# Nanobody variants against a Bacillaceae cytoplasmic protein

The target was a cytoplasmic protein from Bacillaceae, possibly a single domain of it.

Target sequence: MRFPKDEDGQTLELLYKNGVDFNKKHQLDFFIVLENEKDAFELGRELEERNFMFTIEEDPETKEWVCCVTKEMYLDYDEIVSFQKELNKLSKPFNGYCDGWGTLVE

Starting nanobody, numbered sequentially: EVQLVESGGGVVQPGGSLRLSCAASGFTLRYSTTAWYRQAAGIERELIASIIAIDLIEYVDSVKGRFTISRDNSENTMYLQMNSLRAEDTGLYYCARINRRSYEPQYWGQGTLVTVSS

Here is the predicted structure of the unmutated complex.
Amino acid sequence: MRFPKDEDGQTLELLYKNGVDFNKKHQLDFFIVLENEKDAFELGRELEERNFMFTIEEDPETKEWVCCVTKEMYLDYDEIVSFQKELNKLSKPFNGYCDGWGTLVE
Amino acid sequence: EVQLVESGGGVVQPGGSLRLSCAASGFTLRYSTTAWYRQAAGIERELIASIIAIDLIEYVDSVKGRFTISRDNSENTMYLQMNSLRAEDTGLYYCARINRRSYEPQYWGQGTLVTVSS
């Protein structure tokens, strides 16, 4: 199976090579970085109104504010890119941006 | 400063119930991933129940149907209702906040002791 050469494609290739099952849905975690606590909690209110599953925390090492949005979906390049675009659109008013994604493999 | 303080442990007979509390400060439980762990003598801490994100709750099989995790966001407190207790439930019970990027617990309470004995 060939994957796109960008960061998302490279992540998918790594998961494929590690034997992750692409025929089932996984809980994917999307990380949004924000400049401060106020922006993070304002984004949180928007996400809550739209019934997203998310957490907000300050990273203890980097001191960055991170909102982790979790969604059950297939490991499909187009779906992942599309969701990241949606999250970026939701995050931009709060000076936030999507800074990657991952999933906990068993 | 992030702090977690457990309470409610004690001695109970088999078949009994206990309710543990985890008072959180320095962060908001509503937007966090938090969990209960237990540690029997000579064994590693084991995850037993978690609240992931806003409202996803998970249990390990050994406690399903007997333990109920919950939280009161207005009190910033997480609870573990333990019913039908057995001797193998004896141990030190900890609450923890789990980092979502690393998937590792990063903050722990000091623990509260539960002893189930006849």

All structures and binding outcomes here were predicted by computation, and none was measured.

## 1. R101Q and Y103V

Changing CDR3 with R101Q and Y103V was predicted to impair binding. R101 had packed against target F31 and paired with target D99, while Y103 had hydrogen-bonded to target D29 and touched target L104. The variant could not be placed reliably. Losing the charge, the ring or both may have hurt, and the starting design remained the current lead.

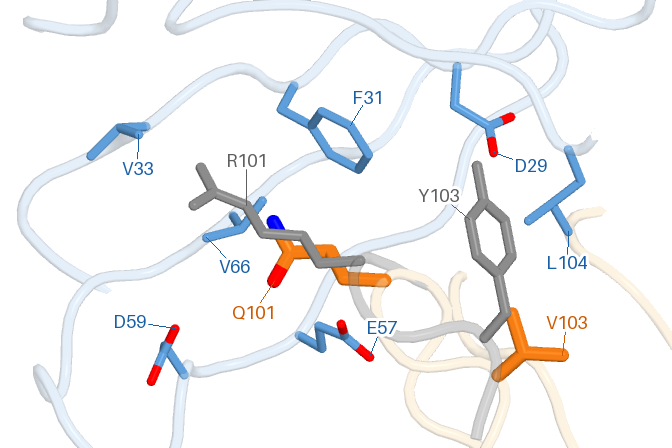
R101Q and Y103V near target D29, F31 and L104, with old side chains gray, new ones orange and target residues blue. Throughout, dashed lines are the polar contacts of just the one model drawn; only those that persist from model to model count as bonds in the text.

## 2. R30Q and A53G

R30Q in CDR1 with A53G in CDR2 was predicted to be tolerated, without gain, and was not kept. R30's salt bridge to target E48 dwindled to a glancing contact, as did position 53's packing on target M53. Binder Y31 and I54 also lost packing on target I56 and F54, respectively. The contacts did not explain why these losses cost so little.

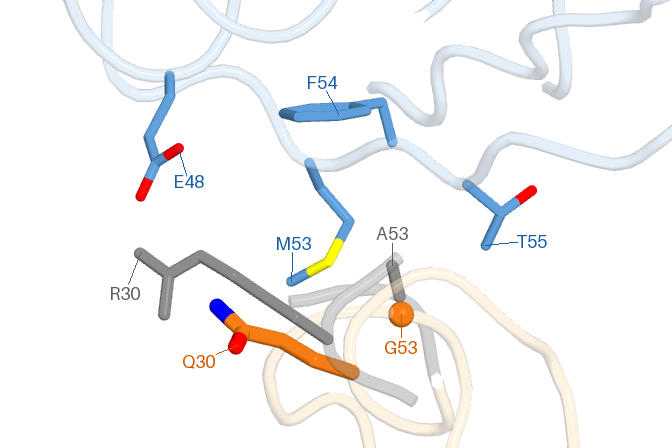
A53G and R30Q beside target E48, M53, F54 and T55.

## 3. T28E, T33S and R100K

Predicted affinity fell with T28E, T33S and R100K. The CDR1 threonines had only grazed the target, but R100 in CDR3 had formed a salt bridge with target D29, packed on target T55 and C68, and hydrogen-bonded to target E57 and T70. Lysine lacks arginine's branched hydrogen-bonding head, a plausible cause, though no dependable structure emerged.

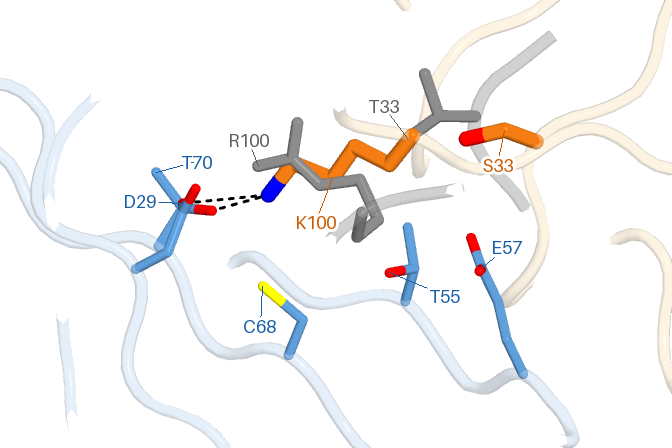
R100K and T33S among target D29, T55, E57, C68 and T70.

## 4. N99R and Y103F

The CDR3 pair N99R and Y103F was predicted to be damaging. N99 had hydrogen-bonded to target E57, and Y103 to target D29. Arginine is much longer than asparagine, and phenylalanine has no hydroxyl, so either bond could have suffered. The new binding arrangement was uncertain.

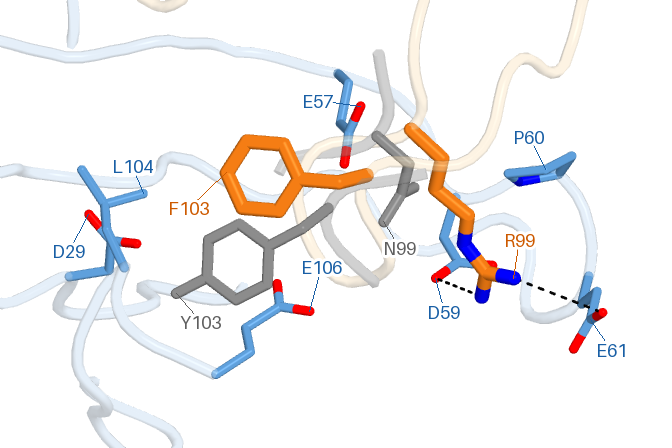
Y103F and N99R near target D29, E57, D59 and L104.

## 5. T33A

T33A in CDR1 lowered predicted affinity, leaving the starting design in front. The threonine had merely brushed target T55, and the variant gave no trustworthy complex, so the contacts offered no explanation.

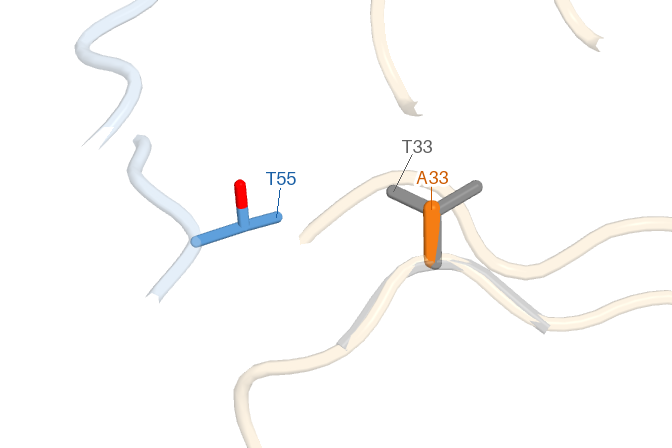
T33A beside target T55, overlaid on the earlier design's pose.

## 6. S102R and E104R

S102R and E104R in CDR3 were predicted to improve binding, and this variant became the current lead. Neither old residue had held a steady contact. R102 now formed salt bridges with target D59 and E61, R104 with target E61, and neighboring R101 gained one with target E64. Added positive charge appeared to suit this acidic loop and its flanks.

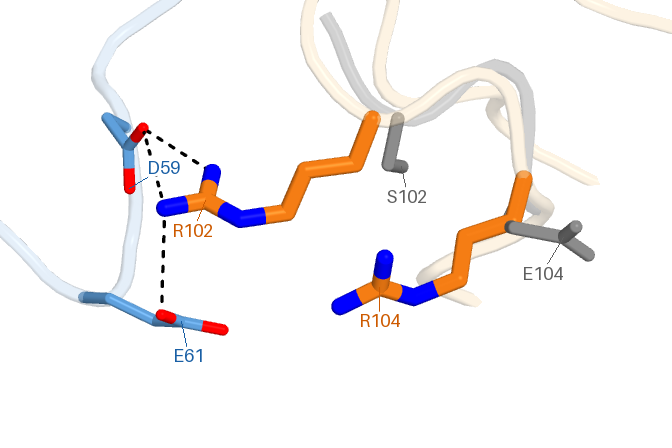
S102R and E104R facing target D59 and E61.

## 7. Y31F, S32D and Y107R

With Y31F, S32D and Y107R, predicted affinity fell sharply. In CDR1, Y31 had packed on target F41, F54 and I56 and hydrogen-bonded to target E48. S32 had lightly touched target T55 and I56, and CDR3's Y107 target P60. Removing Y31's hydroxyl or adding an acid near an acidic surface might have hurt, but the model was too uncertain to say.

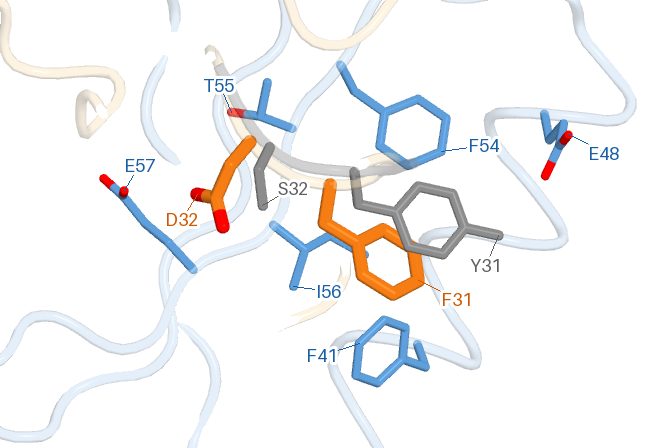
Y31F and S32D near target F41, E48, F54 and I56, overlaid on the earlier design's pose.

## 8. R30H, Y31L and R102Y

R30H, Y31L and R102Y together were predicted to impair binding. They removed Y31's aromatic ring and two salt-bridging arginines, one paired with target E48 and the other with target D59 and E61. No convincing placement resulted, and no single change could be blamed.

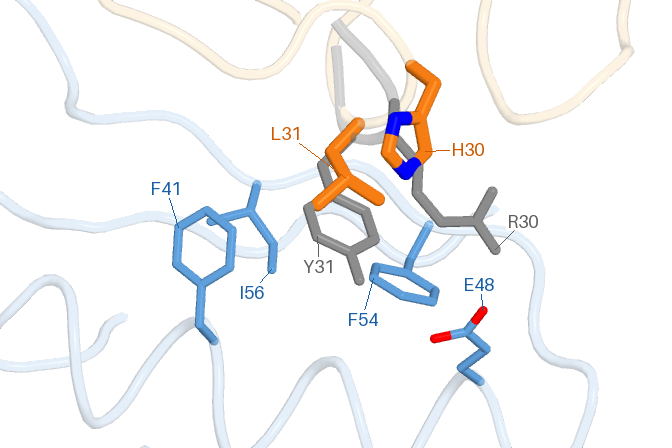
Y31L and R30H against target F41, E48, F54 and I56.

## 9. R102T

R102T alone was predicted to be severely damaging. Although the new geometry was unresolved, a short, neutral threonine could not replace this CDR3 arginine's salt bridges to target D59 and E61, suggesting that the current lead depended on them.

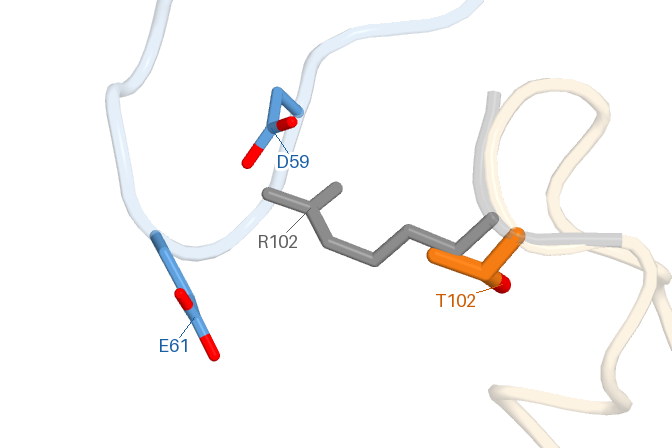
R102T beside target D59 and E61.

## 10. T33A

T33A, now made on the lead carrying R102 and R104, raised predicted affinity greatly and was carried forward. Alanine, like threonine, only skimmed target T55, so direct contacts did not account for the gain. The same change had been unfavorable in variant 5, which suggested that its effect depended on the rest of the binder.

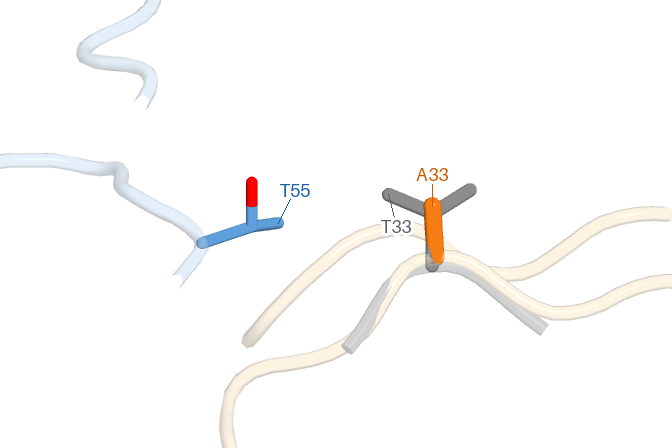
T33A next to target T55.

## 11. Y107R

Y107R, at the end of CDR3, was predicted to impair binding substantially. In the current lead, Y107 packed on target P60, whereas arginine hardly reached it. Aromatic rings stack well on proline, and that loss probably outweighed the packing binder I54 gained on target F54.

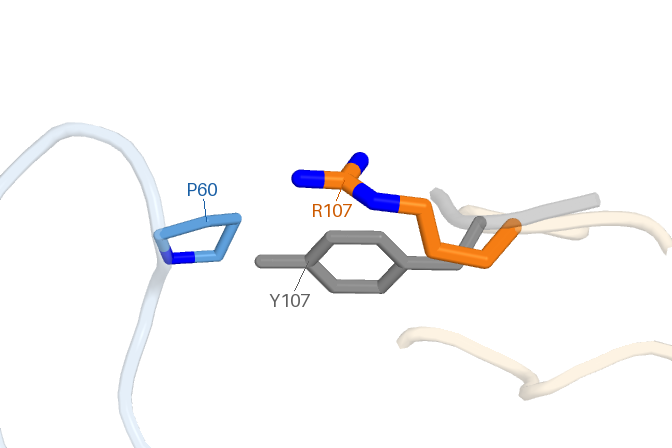
Y107R beside target P60.

## 12. R100E

Predicted affinity dropped steeply with R100E. No reliable complex was obtained, but the change put a negative charge where arginine had paired with target D29, and shortened a side chain that had lain across target T55 and C68. Repulsion and poorer packing were both plausible.

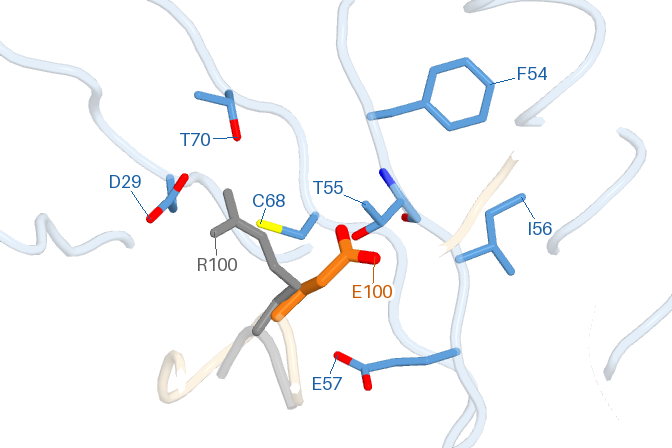
R100E among target D29, T55, C68 and T70, overlaid on the earlier design's pose.

## 13. Y31M and L56Q

Combining Y31M with L56Q was predicted to be highly damaging. Y31 had spanned a target helix (F41, E48) and strand (F54, I56), while L56 in CDR2 had rested on target M53. Methionine offers neither ring nor hydroxyl, which may have mattered, although the pose was indeterminate and the changes were not separated.

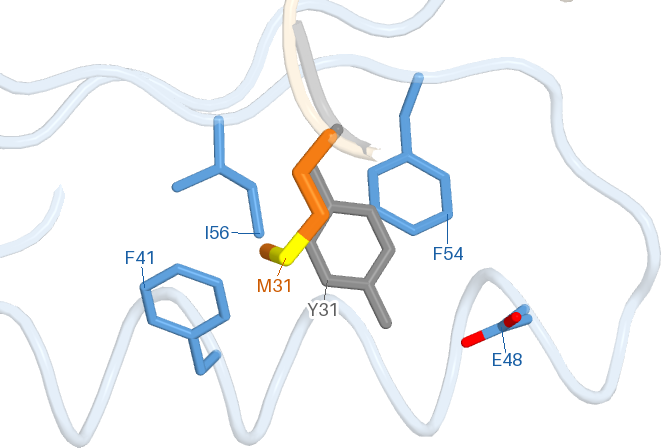
Y31M near target F41, E48, F54 and I56, overlaid on the earlier design's pose.

## 14. T28P, L56N and Q106D

T28P, L56N and Q106D, one in each CDR, were predicted to be advantageous, and all joined the current lead. P28 packed on target F41, where threonine had made no steady contact. N56 and D106 retained packing on target M53 and P60, respectively. Binder R97 gained a hydrogen bond to the target E58 backbone, and N99 one to target D59. Together, these gains apparently offset D106's closeness to the like-charged target E57.

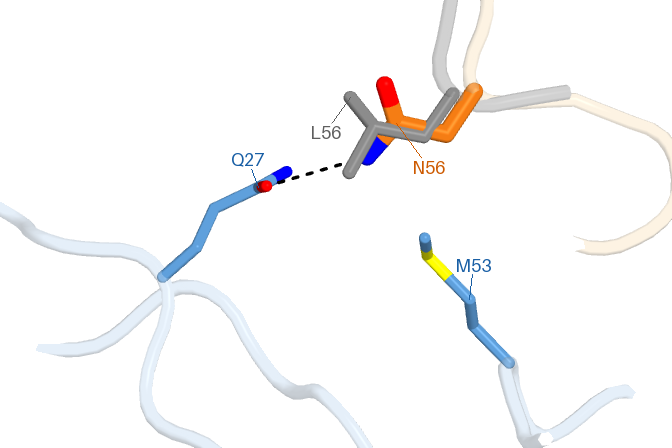
L56N beside target Q27 and M53.

## 15. N56G and N99R

N56G with N99R cut predicted affinity sharply. Glycine gave up most of CDR2's contact at position 56 with target M53. R99 replaced a hydrogen bond to target D59 with a salt bridge and packed on target E57 and P60, but R97 lost its bond to target E58 and D106 its packing on target P60. The bulky arginine may have displaced its CDR3 neighbors.

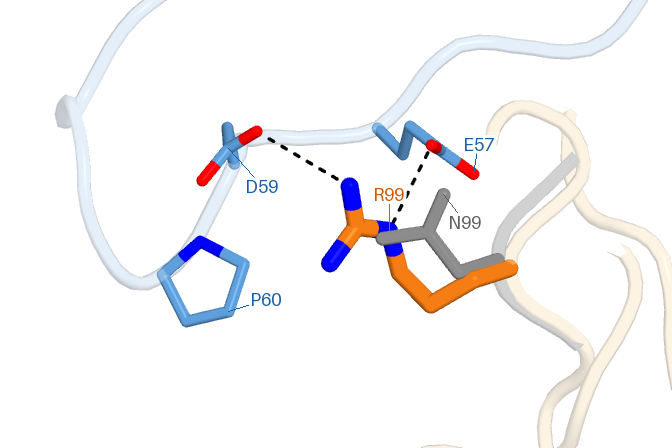
N99R among target E57, D59 and P60.

## 16. R101F

R101F in CDR3 was predicted to weaken binding and was not kept. Phenylalanine preserved packing on target F31 but not the salt bridge to target E64, and binder N99 lost its hydrogen bond to target D59. New contacts, including a salt bridge from binder R97 to target E57, seemingly failed to compensate.

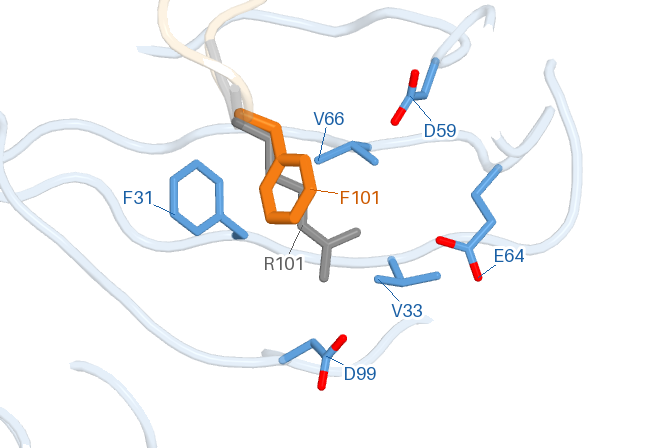
R101F near target F31, D59, E64 and V66.

## 17. A53G

A53G alone was predicted to improve binding and was kept. Both alanine and glycine made only faint contact around target F54. However, binder I54 gained packing on target E48 and F54, Y31 reached target G44, and D106 no longer sat close to target E57. Glycine may have let CDR2 settle more snugly in this background, though variant 2, which also carried R30Q, had shown no such benefit.

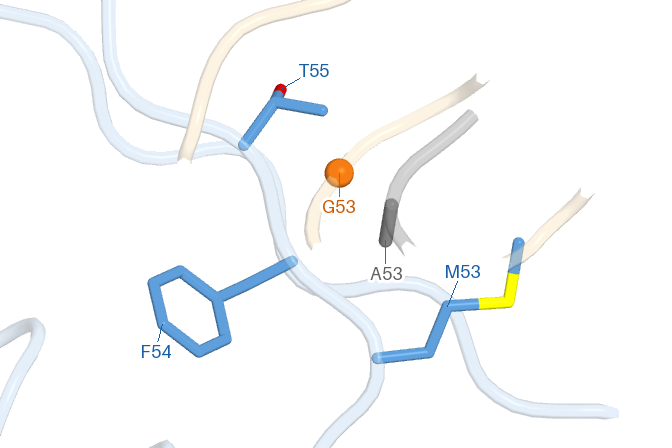
A53G beside target M53, F54 and T55.

## The best design and what the target favored

Variant 17 ranked highest, with predicted binding far better than the start and a confidently modelled interface. It carried T28P, T33A, A53G, L56N, S102R, E104R and Q106D.

Final sequence: EVQLVESGGGVVQPGGSLRLSCAASGFPLRYSATAWYRQAAGIERELIASIIGIDNIEYVDSVKGRFTISRDNSENTMYLQMNSLRAEDTGLYYCARINRRRYRPDYWGQGTLVTVSS

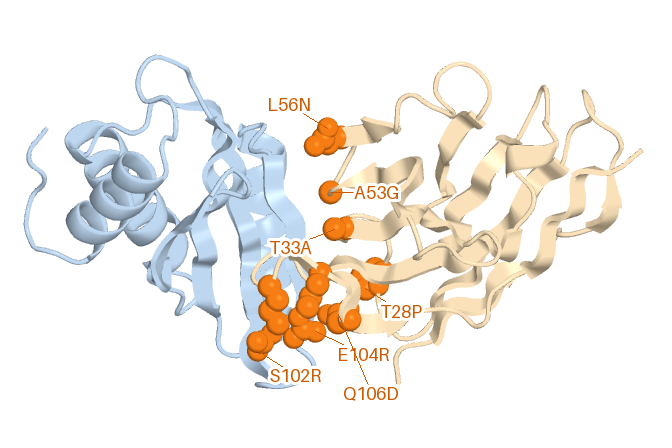
The final complex, with the target pale blue, the binder pale orange and side chains differing from the start as orange spheres.

The predictions favored an arginine-rich CDR3, with R100 paired to target D29, and R101, R102 and R104 meeting the acidic target patch of D59, E61 and E64. They also favored tyrosines: Y31 against target F41, E48, F54 and I56, Y103 against target D29 and L104, and Y107 on target P60. Single changes supported R100, R101, R102 and Y107, whereas evidence for the others came from combinations.

Small side chains at binder positions 33 and 53 were favored only in later backgrounds, and proline at 28 as part of a group. The predictions argued against removing or reversing the CDR3 positive charges and, less directly, against replacing Y31 or putting a bulky arginine at binder position 99.